# A nanobody against an AP2-like integrase domain protein

A surface crowded with charges is awkward to bind, because every charged group that gives up water needs a new partner. The site considered here, on the AP2-like integrase N-terminal domain-containing protein from Sulfobacillus, mixes such groups with tyrosines and small nonpolar side chains across strands, loops and a helical stretch.

Target sequence: MSKRPKDPYAVEPRKLDSGRWKGRVVRYDPDTGKRREMTQTFDTKKDAKNWAEKEAAQYREDPQRTPLAKKR

Starting nanobody: EVQLVESGGGLVQPGGSLTLSCAASGSVSNIPWMAWYRQAPGKKRELVAGISSWGGTDYMDSVKGRFTISRDNAKNSVYLQMNSLRAEDTAVYYCTAEQRLRAGGFDKSYWGQGTLVTVSS

A model of the two together, with the target as the first chain:
């Protein structure tokens, strides 16, 4: 029996040298199990956190989802 | 808090082998991902290999087939076996861990101090 996909999770945003914030979300490909980290950059830590929480929740509900969110 | 202690770096000839080790200590439950990054002078830091607590692995293309990551969950340790080393593998190698927080918050990322690997004749 194939391994179950791992739950997606948000990682604490990382402050960049520019002073902006990298939002970070991890998911595992439901077919291959490969770890994928999705990131997006924001002006505030609050926005980075909100984005990461929403993205993780969306991947949890739909593991086959392909993100359309802008990078950067 | 999680502390990461790296070891195993050093000087090796091209074609040689090294094993890097990283032990996590402190509040070490629930570490879903451990990985090795490297940074060579003048270059950006890059993921080399990672391994989940469930055994899933990922490798950068240039090390695939030469490097093997493994993990001992009982010791909260991760290992990087590096074979067929090339000059381009020269870098400081960093161990990293992502710890899942119990209160349902964000997972915290931790980094070691780094261990130098030099591949030269």
């Amino acid at each position: 029996m194939s391994k179950r996909p791992k739950d997606p999770y948000a990682v604490e945003p990382r402050k960049l040298d520019s002073g902006r914030w990298k939002g970070r979300v991890v998911r595992y490909d439901p077919d291959t199990g490969k770890r994928r980290e999705m990131t997006q950059t924001f002006d505030t830590k609050k926005d980075a956190k909100n984005w990461a929480e929403k993205e993780a929740a969306q991947y949890r509900e739909d593991p086959q989802r392909t993100p359309l969110a802008k990078k950067r | 808090e999680v502390q990461l202690v790296e070891s195993g770096g050093g000087l090796v000839q091209p074609g040689g082998s090294l094993t890097l080790s990283c032990a996590a200590s402190g509040s070490v439950s629930n570490i879903p991902w451990m990985a090795w990054y490297r940074q060579a002078p003048g270059k950006k830091r890059e993921l080399v290999a990672g391994i989940s607590s469930w055994g899933g692995t990922d490798y950068m293309d240039s090390v695939k087939g030469r490097f093997t990551i493994s993990r001992d969950n009982a010791k909260n340790s991760v290992y990087l076996q590096m074979n067929s080393l090339r000059a381009e593998d020269t870098a400081v190698y960093y161990c990293t861990a992502e710890q899942r927080l119990r209160a349902g918050g964000f997972d915290k990322s931790y980094w070691g101090q780094g261990t130098l690997v030099t591949v030269s004749s």

All structures and effects on binding are computed estimates, plausible but unmeasured. Numbering runs sequentially along each chain, with no antibody scheme, and residues belong to the nanobody unless assigned to the target. Each candidate is built from and compared with the reference, the best design so far.

## Trp33Tyr and Phe106Tyr

The predicted change in binding for Trp33Tyr with Phe106Tyr is a large increase. In CDR1, Trp33 lies against target Arg35, whereas Tyr33 touches both that arginine and target Tyr28. In CDR3, Tyr106 keeps the phenylalanine's contacts with target Ala10, Glu12 and Lys49 but leaves Val11 and Glu53. A ring with a polar tip may suit these charged surroundings, and a potentially repulsive approach of Arg45 to target Arg14 also disappears. Neither replacement can be credited alone, and both enter the reference.

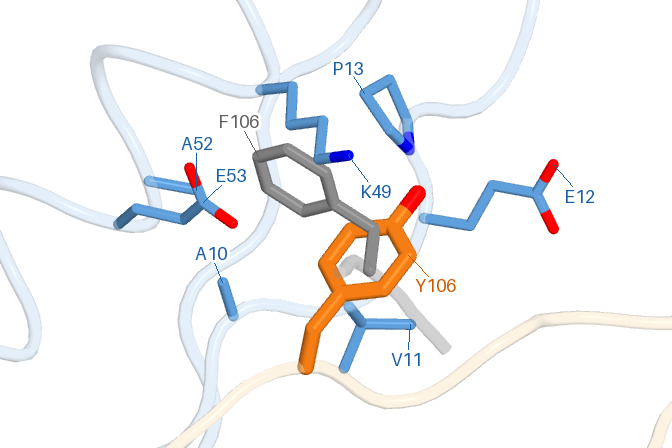
Phe106Tyr beside target Ala10, Glu12 and Lys49, with the old side chain gray, the new one orange and target residues blue. Only one of the repeated predictions is pictured each time, with dashes for its possible hydrogen bonds; some don't hold up in repeat predictions, and the text doesn't count them.

## Tyr33Trp and Ser109Glu

According to the prediction, Tyr33Trp and Ser109Glu make the binder much worse at holding the target. Trp33 touches the same target residues as the tyrosine. In CDR3, Ser109 hydrogen-bonds to target Glu12 and Arg24, while Glu109 forms salt bridges with target Arg14 and Arg24. Elsewhere, Trp54, Arg100 and Trp111 lose packing contacts, which may outweigh the new charge pairs. The reference stands.

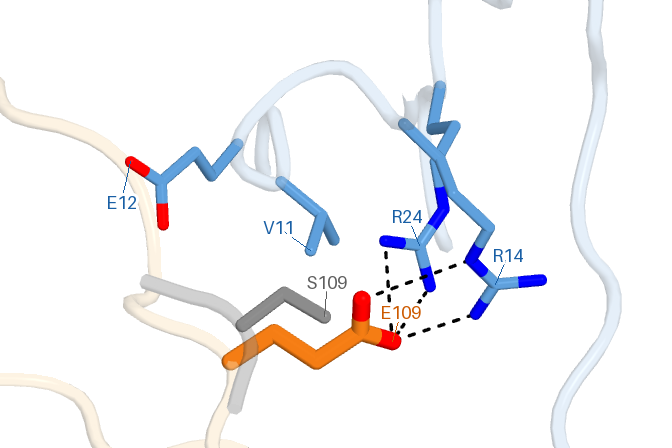
Ser109Glu with target Glu12, Arg14 and Arg24.

## Pro32Leu and Glu98Asp

Assessed by computation, the Pro32Leu and Glu98Asp candidate is strongly disfavored. Glu98 in CDR3 rests on target Val11 and pairs with target Arg24 and Arg35. Aspartate, one methylene shorter, keeps only the Arg35 bridge, suggesting that reach matters as well as charge. Leu32 also loses proline's faint contact with target Tyr28, and neither replacement is kept.

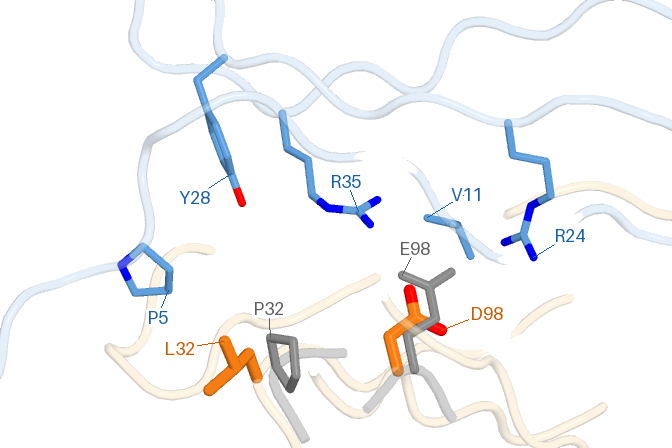
Glu98Asp and Pro32Leu with target Val11, Arg24, Tyr28 and Arg35.

## Ser52Ile and Glu98Asp

In predicted binding, Ser52Ile with Glu98Asp is a long step backward. The reference's Ser52, in CDR2, sits against target Tyr28 and hydrogen-bonds to the backbone of target Gly33. Isoleucine has no hydroxyl to offer, and the acid at 98 is again shortened. Both may contribute, although the candidate cannot be placed reliably on the target.

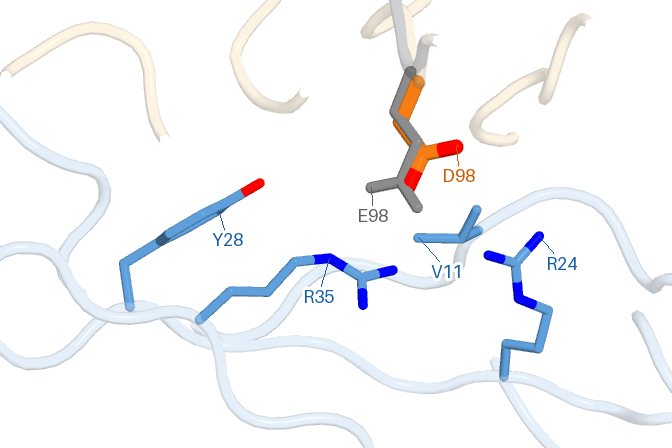
Glu98Asp laid onto the earlier pose, near target Arg24 and Arg35.

## Arg100Leu, Gly105Val and Tyr106Ser

For Arg100Leu, Gly105Val and Tyr106Ser, the computed effect on binding is a large decrease. In the reference CDR3, Arg100 lies against target Pro5 and Tyr9, and Gly105 pairs its backbone with target Ala10. Serine removes the ring that covers target Ala10, Glu12 and Lys49, a plausible cost, but no dependable complex emerges to test that reading.

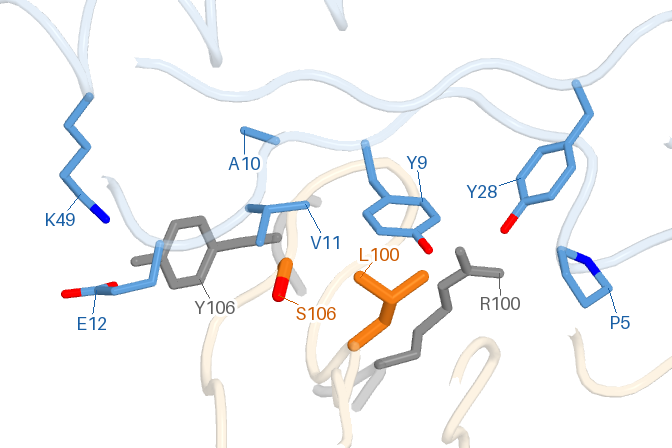
Tyr106Ser and Arg100Leu with target Pro5, Tyr9, Glu12 and Lys49.

## Thr57Ile, Arg100Lys and Ser109Asp

Thr57Ile, Arg100Lys and Ser109Asp are predicted to loosen the binder's hold greatly. Thr57 in CDR2 only grazes target Lys34. Lysine keeps the charge at 100 but lacks arginine's flat guanidinium group, and aspartate replaces a hydroxyl bonded to target Arg24. The new arrangement is too uncertain for contacts to explain the loss.

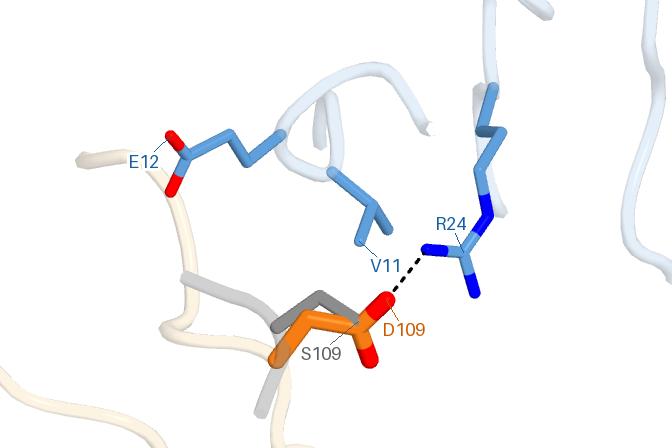
Ser109Asp with target Val11, Glu12 and Arg24.

## Glu98Met and Arg100His

The computed verdict on Glu98Met with Arg100His is strongly detrimental. Methionine has roughly glutamate's length but cannot form its salt bridges to target Arg24 and Arg35, while histidine shortens the side chain resting on target Pro5 and Tyr9. Lost charge pairing is a reasonable suspect, though no binding geometry is settled.

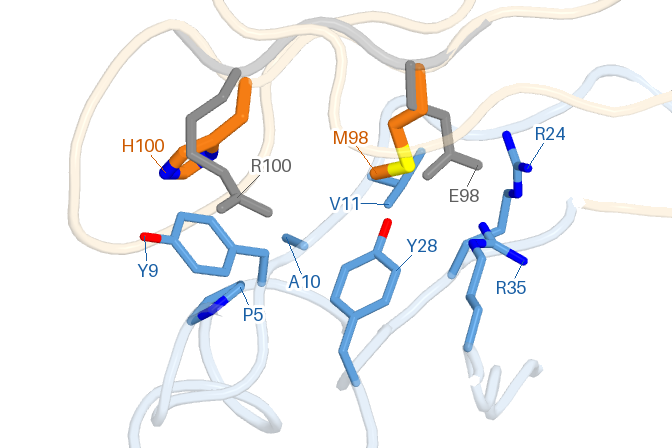
Glu98Met and Arg100His laid onto the earlier pose, near target Tyr9, Arg24 and Arg35.

## Gly105Val, Asp107Thr and Ser109Glu

In modelled binding, Gly105Val, Asp107Thr and Ser109Glu together improve on the reference. Val105 keeps glycine's backbone bond to target Ala10 and adds packing against Glu53, Ala56 and Arg60 of the target helix. Thr107 preserves aspartate's backbone pairing with target Ala10 and Glu12 and its contact with Tyr9, leaves Val11, and adds a hydrogen bond to the Ala10 backbone. Glu109 forms salt bridges with target Arg14 and Arg24, and framework Tyr37 also engages that Arg14.

Tyr33 and Ser52 lose their packing on target Tyr28, so the gain plausibly comes from CDR3 gripping strand and helix together. All three replacements are carried forward. Two have already appeared in losing candidates, which shows how little a combined result says about each part.

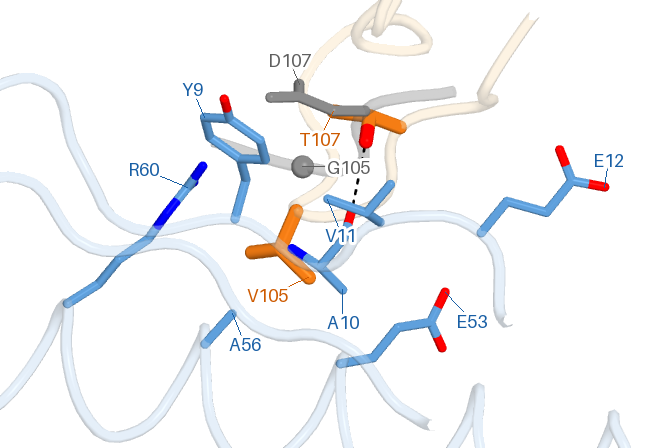
Asp107Thr and Gly105Val with target Ala10, Glu12, Glu53, Ala56 and Arg60.

## Val105Trp, Tyr106Asn and Thr107Phe

The expected change in binding for Val105Trp, Tyr106Asn and Thr107Phe is a steep fall. Trp105 trades target Glu53 and Ala56 for Asp7 and Tyr9. Asn106 hydrogen-bonds to target Glu53 but leaves Glu12, and Phe107 lacks threonine's extra bond to target Ala10. Backbone pairing survives, which points to poorer side-chain fit. The reference is unchanged.

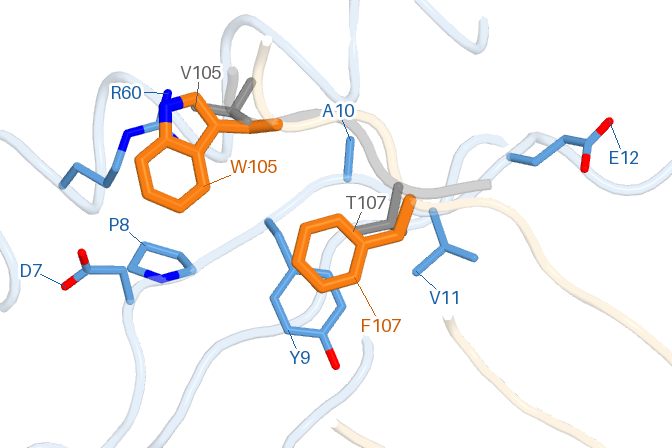
Val105Trp and Thr107Phe with target Asp7, Tyr9, Ala10 and Arg60.

## Ser52Asn, Gly104Ile and Val105Ile

By prediction, Ser52Asn, Gly104Ile and Val105Ile leave the binder far less able to hold the target. Position 52 still only brushes target Tyr28, Ile104 loses glycine's marginal contact with target Arg60, and Ile105 exchanges that arginine for target Ala57. These modest shifts hardly explain the result, though the loop may need glycine's flexibility at 104.

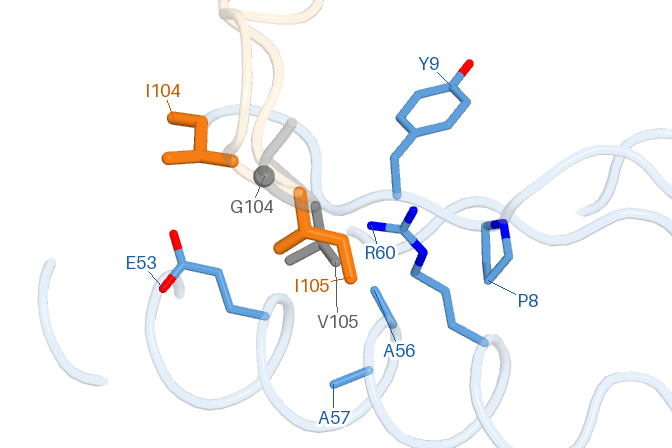
Val105Ile and Gly104Ile with target Glu53, Ala56, Ala57 and Arg60.

## Trp54Gly and Thr107Ile

Modelling rates Trp54Gly with Thr107Ile as highly detrimental. Trp54 in CDR2 lies against target Lys6 and Tyr28, and glycine leaves nothing in its place. Ile107 is branched like threonine and keeps the backbone pairing, but has no hydroxyl for target Ala10. Val105 also loses its backbone bond to that alanine, so both loops probably suffer.

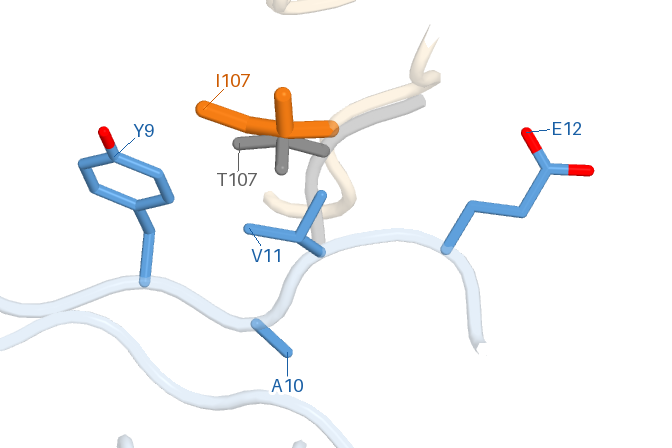
Thr107Ile along target Tyr9, Ala10, Val11 and Glu12.

## Tyr33Phe, Ser53Pro and Ala103Leu

Tyr33Phe, Ser53Pro and Ala103Leu put predicted binding far behind the reference. The whole binder shifts, and Phe33 leaves target Arg35 for glancing contacts with target Arg27, Met38 and Pro67. Position 103 skims target Glu61 instead of Arg60, while 53 has no steady partner before or after. The missing hydroxyl or proline's constraint on CDR2 could contribute, but the causes cannot be separated.

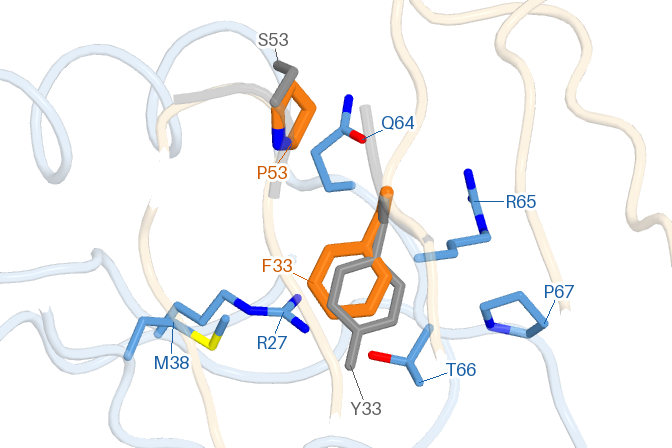
Tyr33Phe and Ser53Pro, with the old binder laid onto the new pose, near target Arg27, Met38 and Pro67.

## Val105Gly and Tyr106Phe

For Val105Gly with Tyr106Phe, computed binding decreases sharply. Gly105 gives up both the helix packing and the backbone bond to target Ala10. Phe106 keeps target Lys49 but loses the tyrosine's contacts with Glu12 and Glu53. Restoring these two starting residues appears to loosen CDR3 from strand and helix alike.

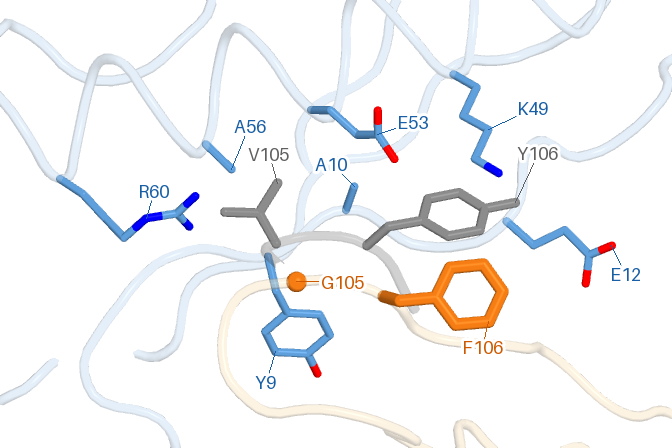
Tyr106Phe and Val105Gly with target Ala10, Glu12, Lys49 and Glu53.

## Val105Phe, Tyr106Ile and Glu109Gln

With Val105Phe, Tyr106Ile and Glu109Gln, the binder is expected to hold the target much less well. Aromatic and branched side chains exchange places beside the target helix, and glutamine removes the charge that pairs with target Arg14 and Arg24. Either change could hurt, but the modelled placement is too doubtful to say.

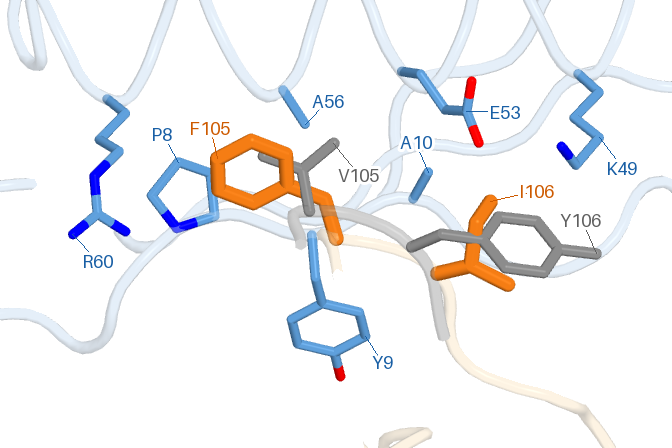
Val105Phe and Tyr106Ile with target Lys49, Glu53, Ala56 and Arg60.

## Trp54Asp, Val105Phe and Thr107Ile

The predicted verdict on Trp54Asp, Val105Phe and Thr107Ile is strongly unfavorable. Asp54 forms a salt bridge with target Lys6 in place of tryptophan's packing on Lys6 and Tyr28. Phe105 exchanges target Glu53 for Ala57, and Ile107 again lacks the extra hydrogen bond. A new ion pair apparently cannot repay these losses.

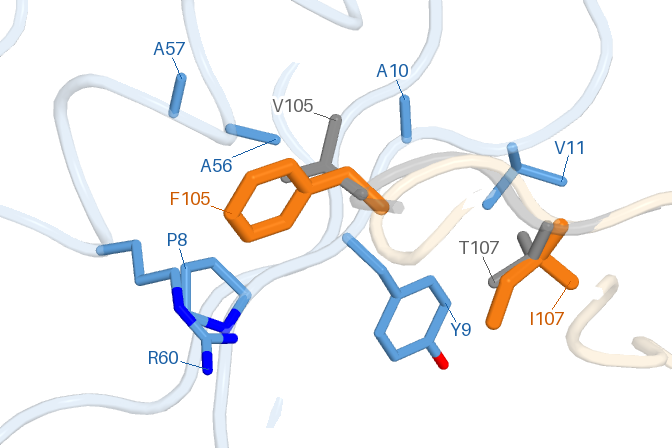
Val105Phe and Thr107Ile with target Tyr9, Ala10, Ala57 and Arg60.

## Pro32Ile, Trp54Gly and Thr107Ile

In computed binding, Pro32Ile, Trp54Gly and Thr107Ile are a major setback. Ile32 touches target Tyr9 as proline does. The likelier costs are the loss of tryptophan against target Lys6 and Tyr28 and of threonine's hydroxyl beside target Ala10. A new salt bridge from Lys108 to target Glu12 does not rescue the candidate.

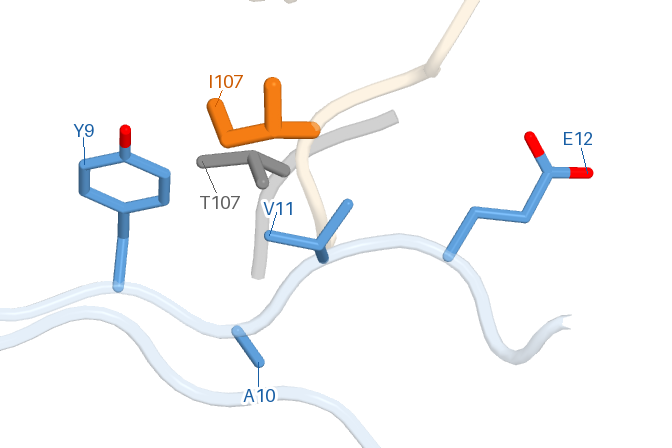
Thr107Ile beside target Tyr9, Ala10 and Glu12.

## Asp58Trp and Gly104Asp

The modelled effect of Asp58Trp with Gly104Asp is a large drop in binding. Both positions are peripheral in the reference, Asp58 of CDR2 just reaching target Arg35 and Gly104 just reaching target Arg60. With no trustworthy complex, contacts offer no explanation, although the result again fits a preference for glycine at 104.

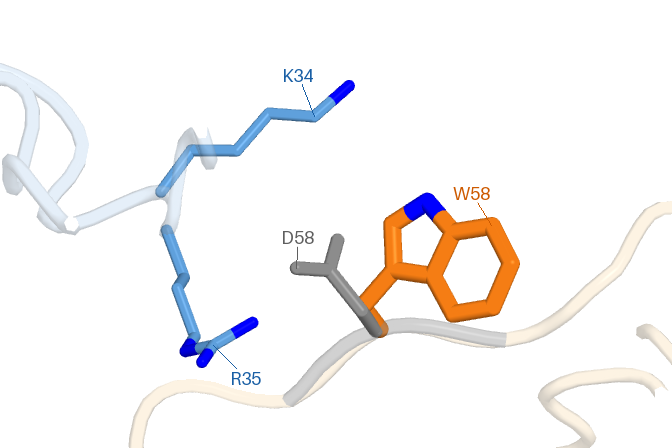
Asp58Trp laid onto the earlier pose, near target Lys34 and Arg35.

## Glu98Ala and Tyr106Asp

According to the prediction, Glu98Ala and Tyr106Asp greatly weaken the binder's grip. In the present reference, Glu98 hydrogen-bonds to target Tyr9, lies against Tyr9 and Val11, and pairs with Arg35. Alanine lacks that reach and charge, while Asp106 would bring an acid near target Glu12 and Glu53. These costs are inferred, since the candidate's position is unresolved.

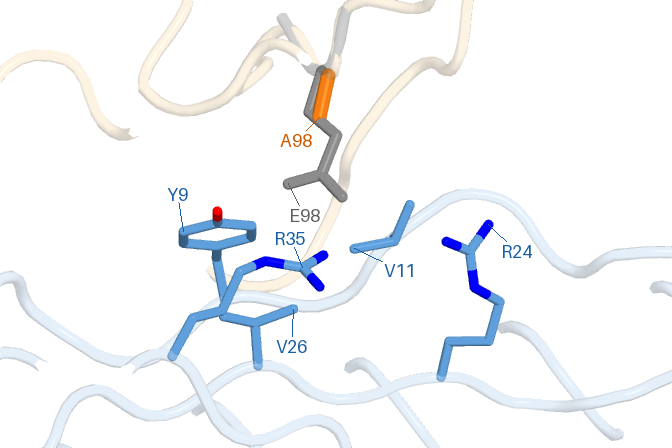
Glu98Ala laid onto the earlier pose, near target Tyr9, Val11 and Arg35.

## Pro32Phe, Asp58Tyr and Glu98Tyr

Computation judges Pro32Phe, Asp58Tyr and Glu98Tyr to be very detrimental. Aromatic rings replace a compact proline against target Tyr9 and two acids near target Arg35. Crowding and loss of the Glu98 salt bridge are possible causes, but no credible bound arrangement is available to confirm them.

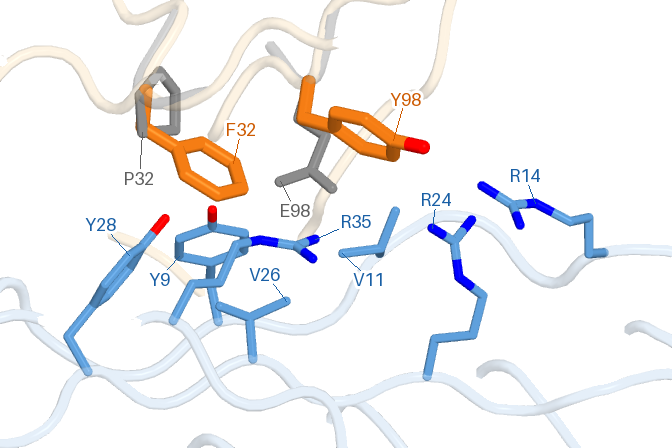
Glu98Tyr and Pro32Phe laid onto the earlier pose, near target Tyr9, Tyr28 and Arg35.

## The resulting design

The best design carries Trp33Tyr, Gly105Val, Phe106Tyr, Asp107Thr and Ser109Glu. It is predicted to bind far better than the start, with moderate confidence in the modelled interface.

Final sequence: EVQLVESGGGLVQPGGSLTLSCAASGSVSNIPYMAWYRQAPGKKRELVAGISSWGGTDYMDSVKGRFTISRDNAKNSVYLQMNSLRAEDTAVYYCTAEQRLRAGVYTKEYWGQGTLVTVSS

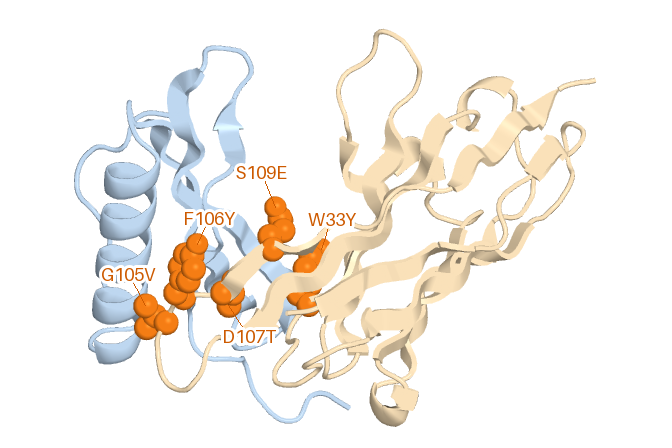
The whole final complex, with the target pale blue, the binder pale orange and side chains that differ from the start as orange spheres.

## What this target asks of a binder

The predictions favor a CDR3 that pairs its backbone with target Ala10 and Glu12 while reaching the neighboring helix. The preferred side chains are a compact, branched valine at 105 against that helix, tyrosine at 106 across target Glu12, Lys49 and Glu53, and threonine at 107 with its additional hydrogen bond. Long acidic side chains flank this segment, Glu98 meeting target Arg35 and Glu109 meeting target Arg14 and Arg24. Aromatic residues complete the interface, with Tyr33, Tyr37 and Trp54 lying against target Arg35, Arg14 and Lys6 respectively.

The predictions disfavor candidates that shorten or neutralize Glu98, remove the rings at 54 or 106, replace Gly104, enlarge or strip Val105, or put a nonpolar side chain at 107. Because every candidate combines replacements, these preferences are best supported as a set.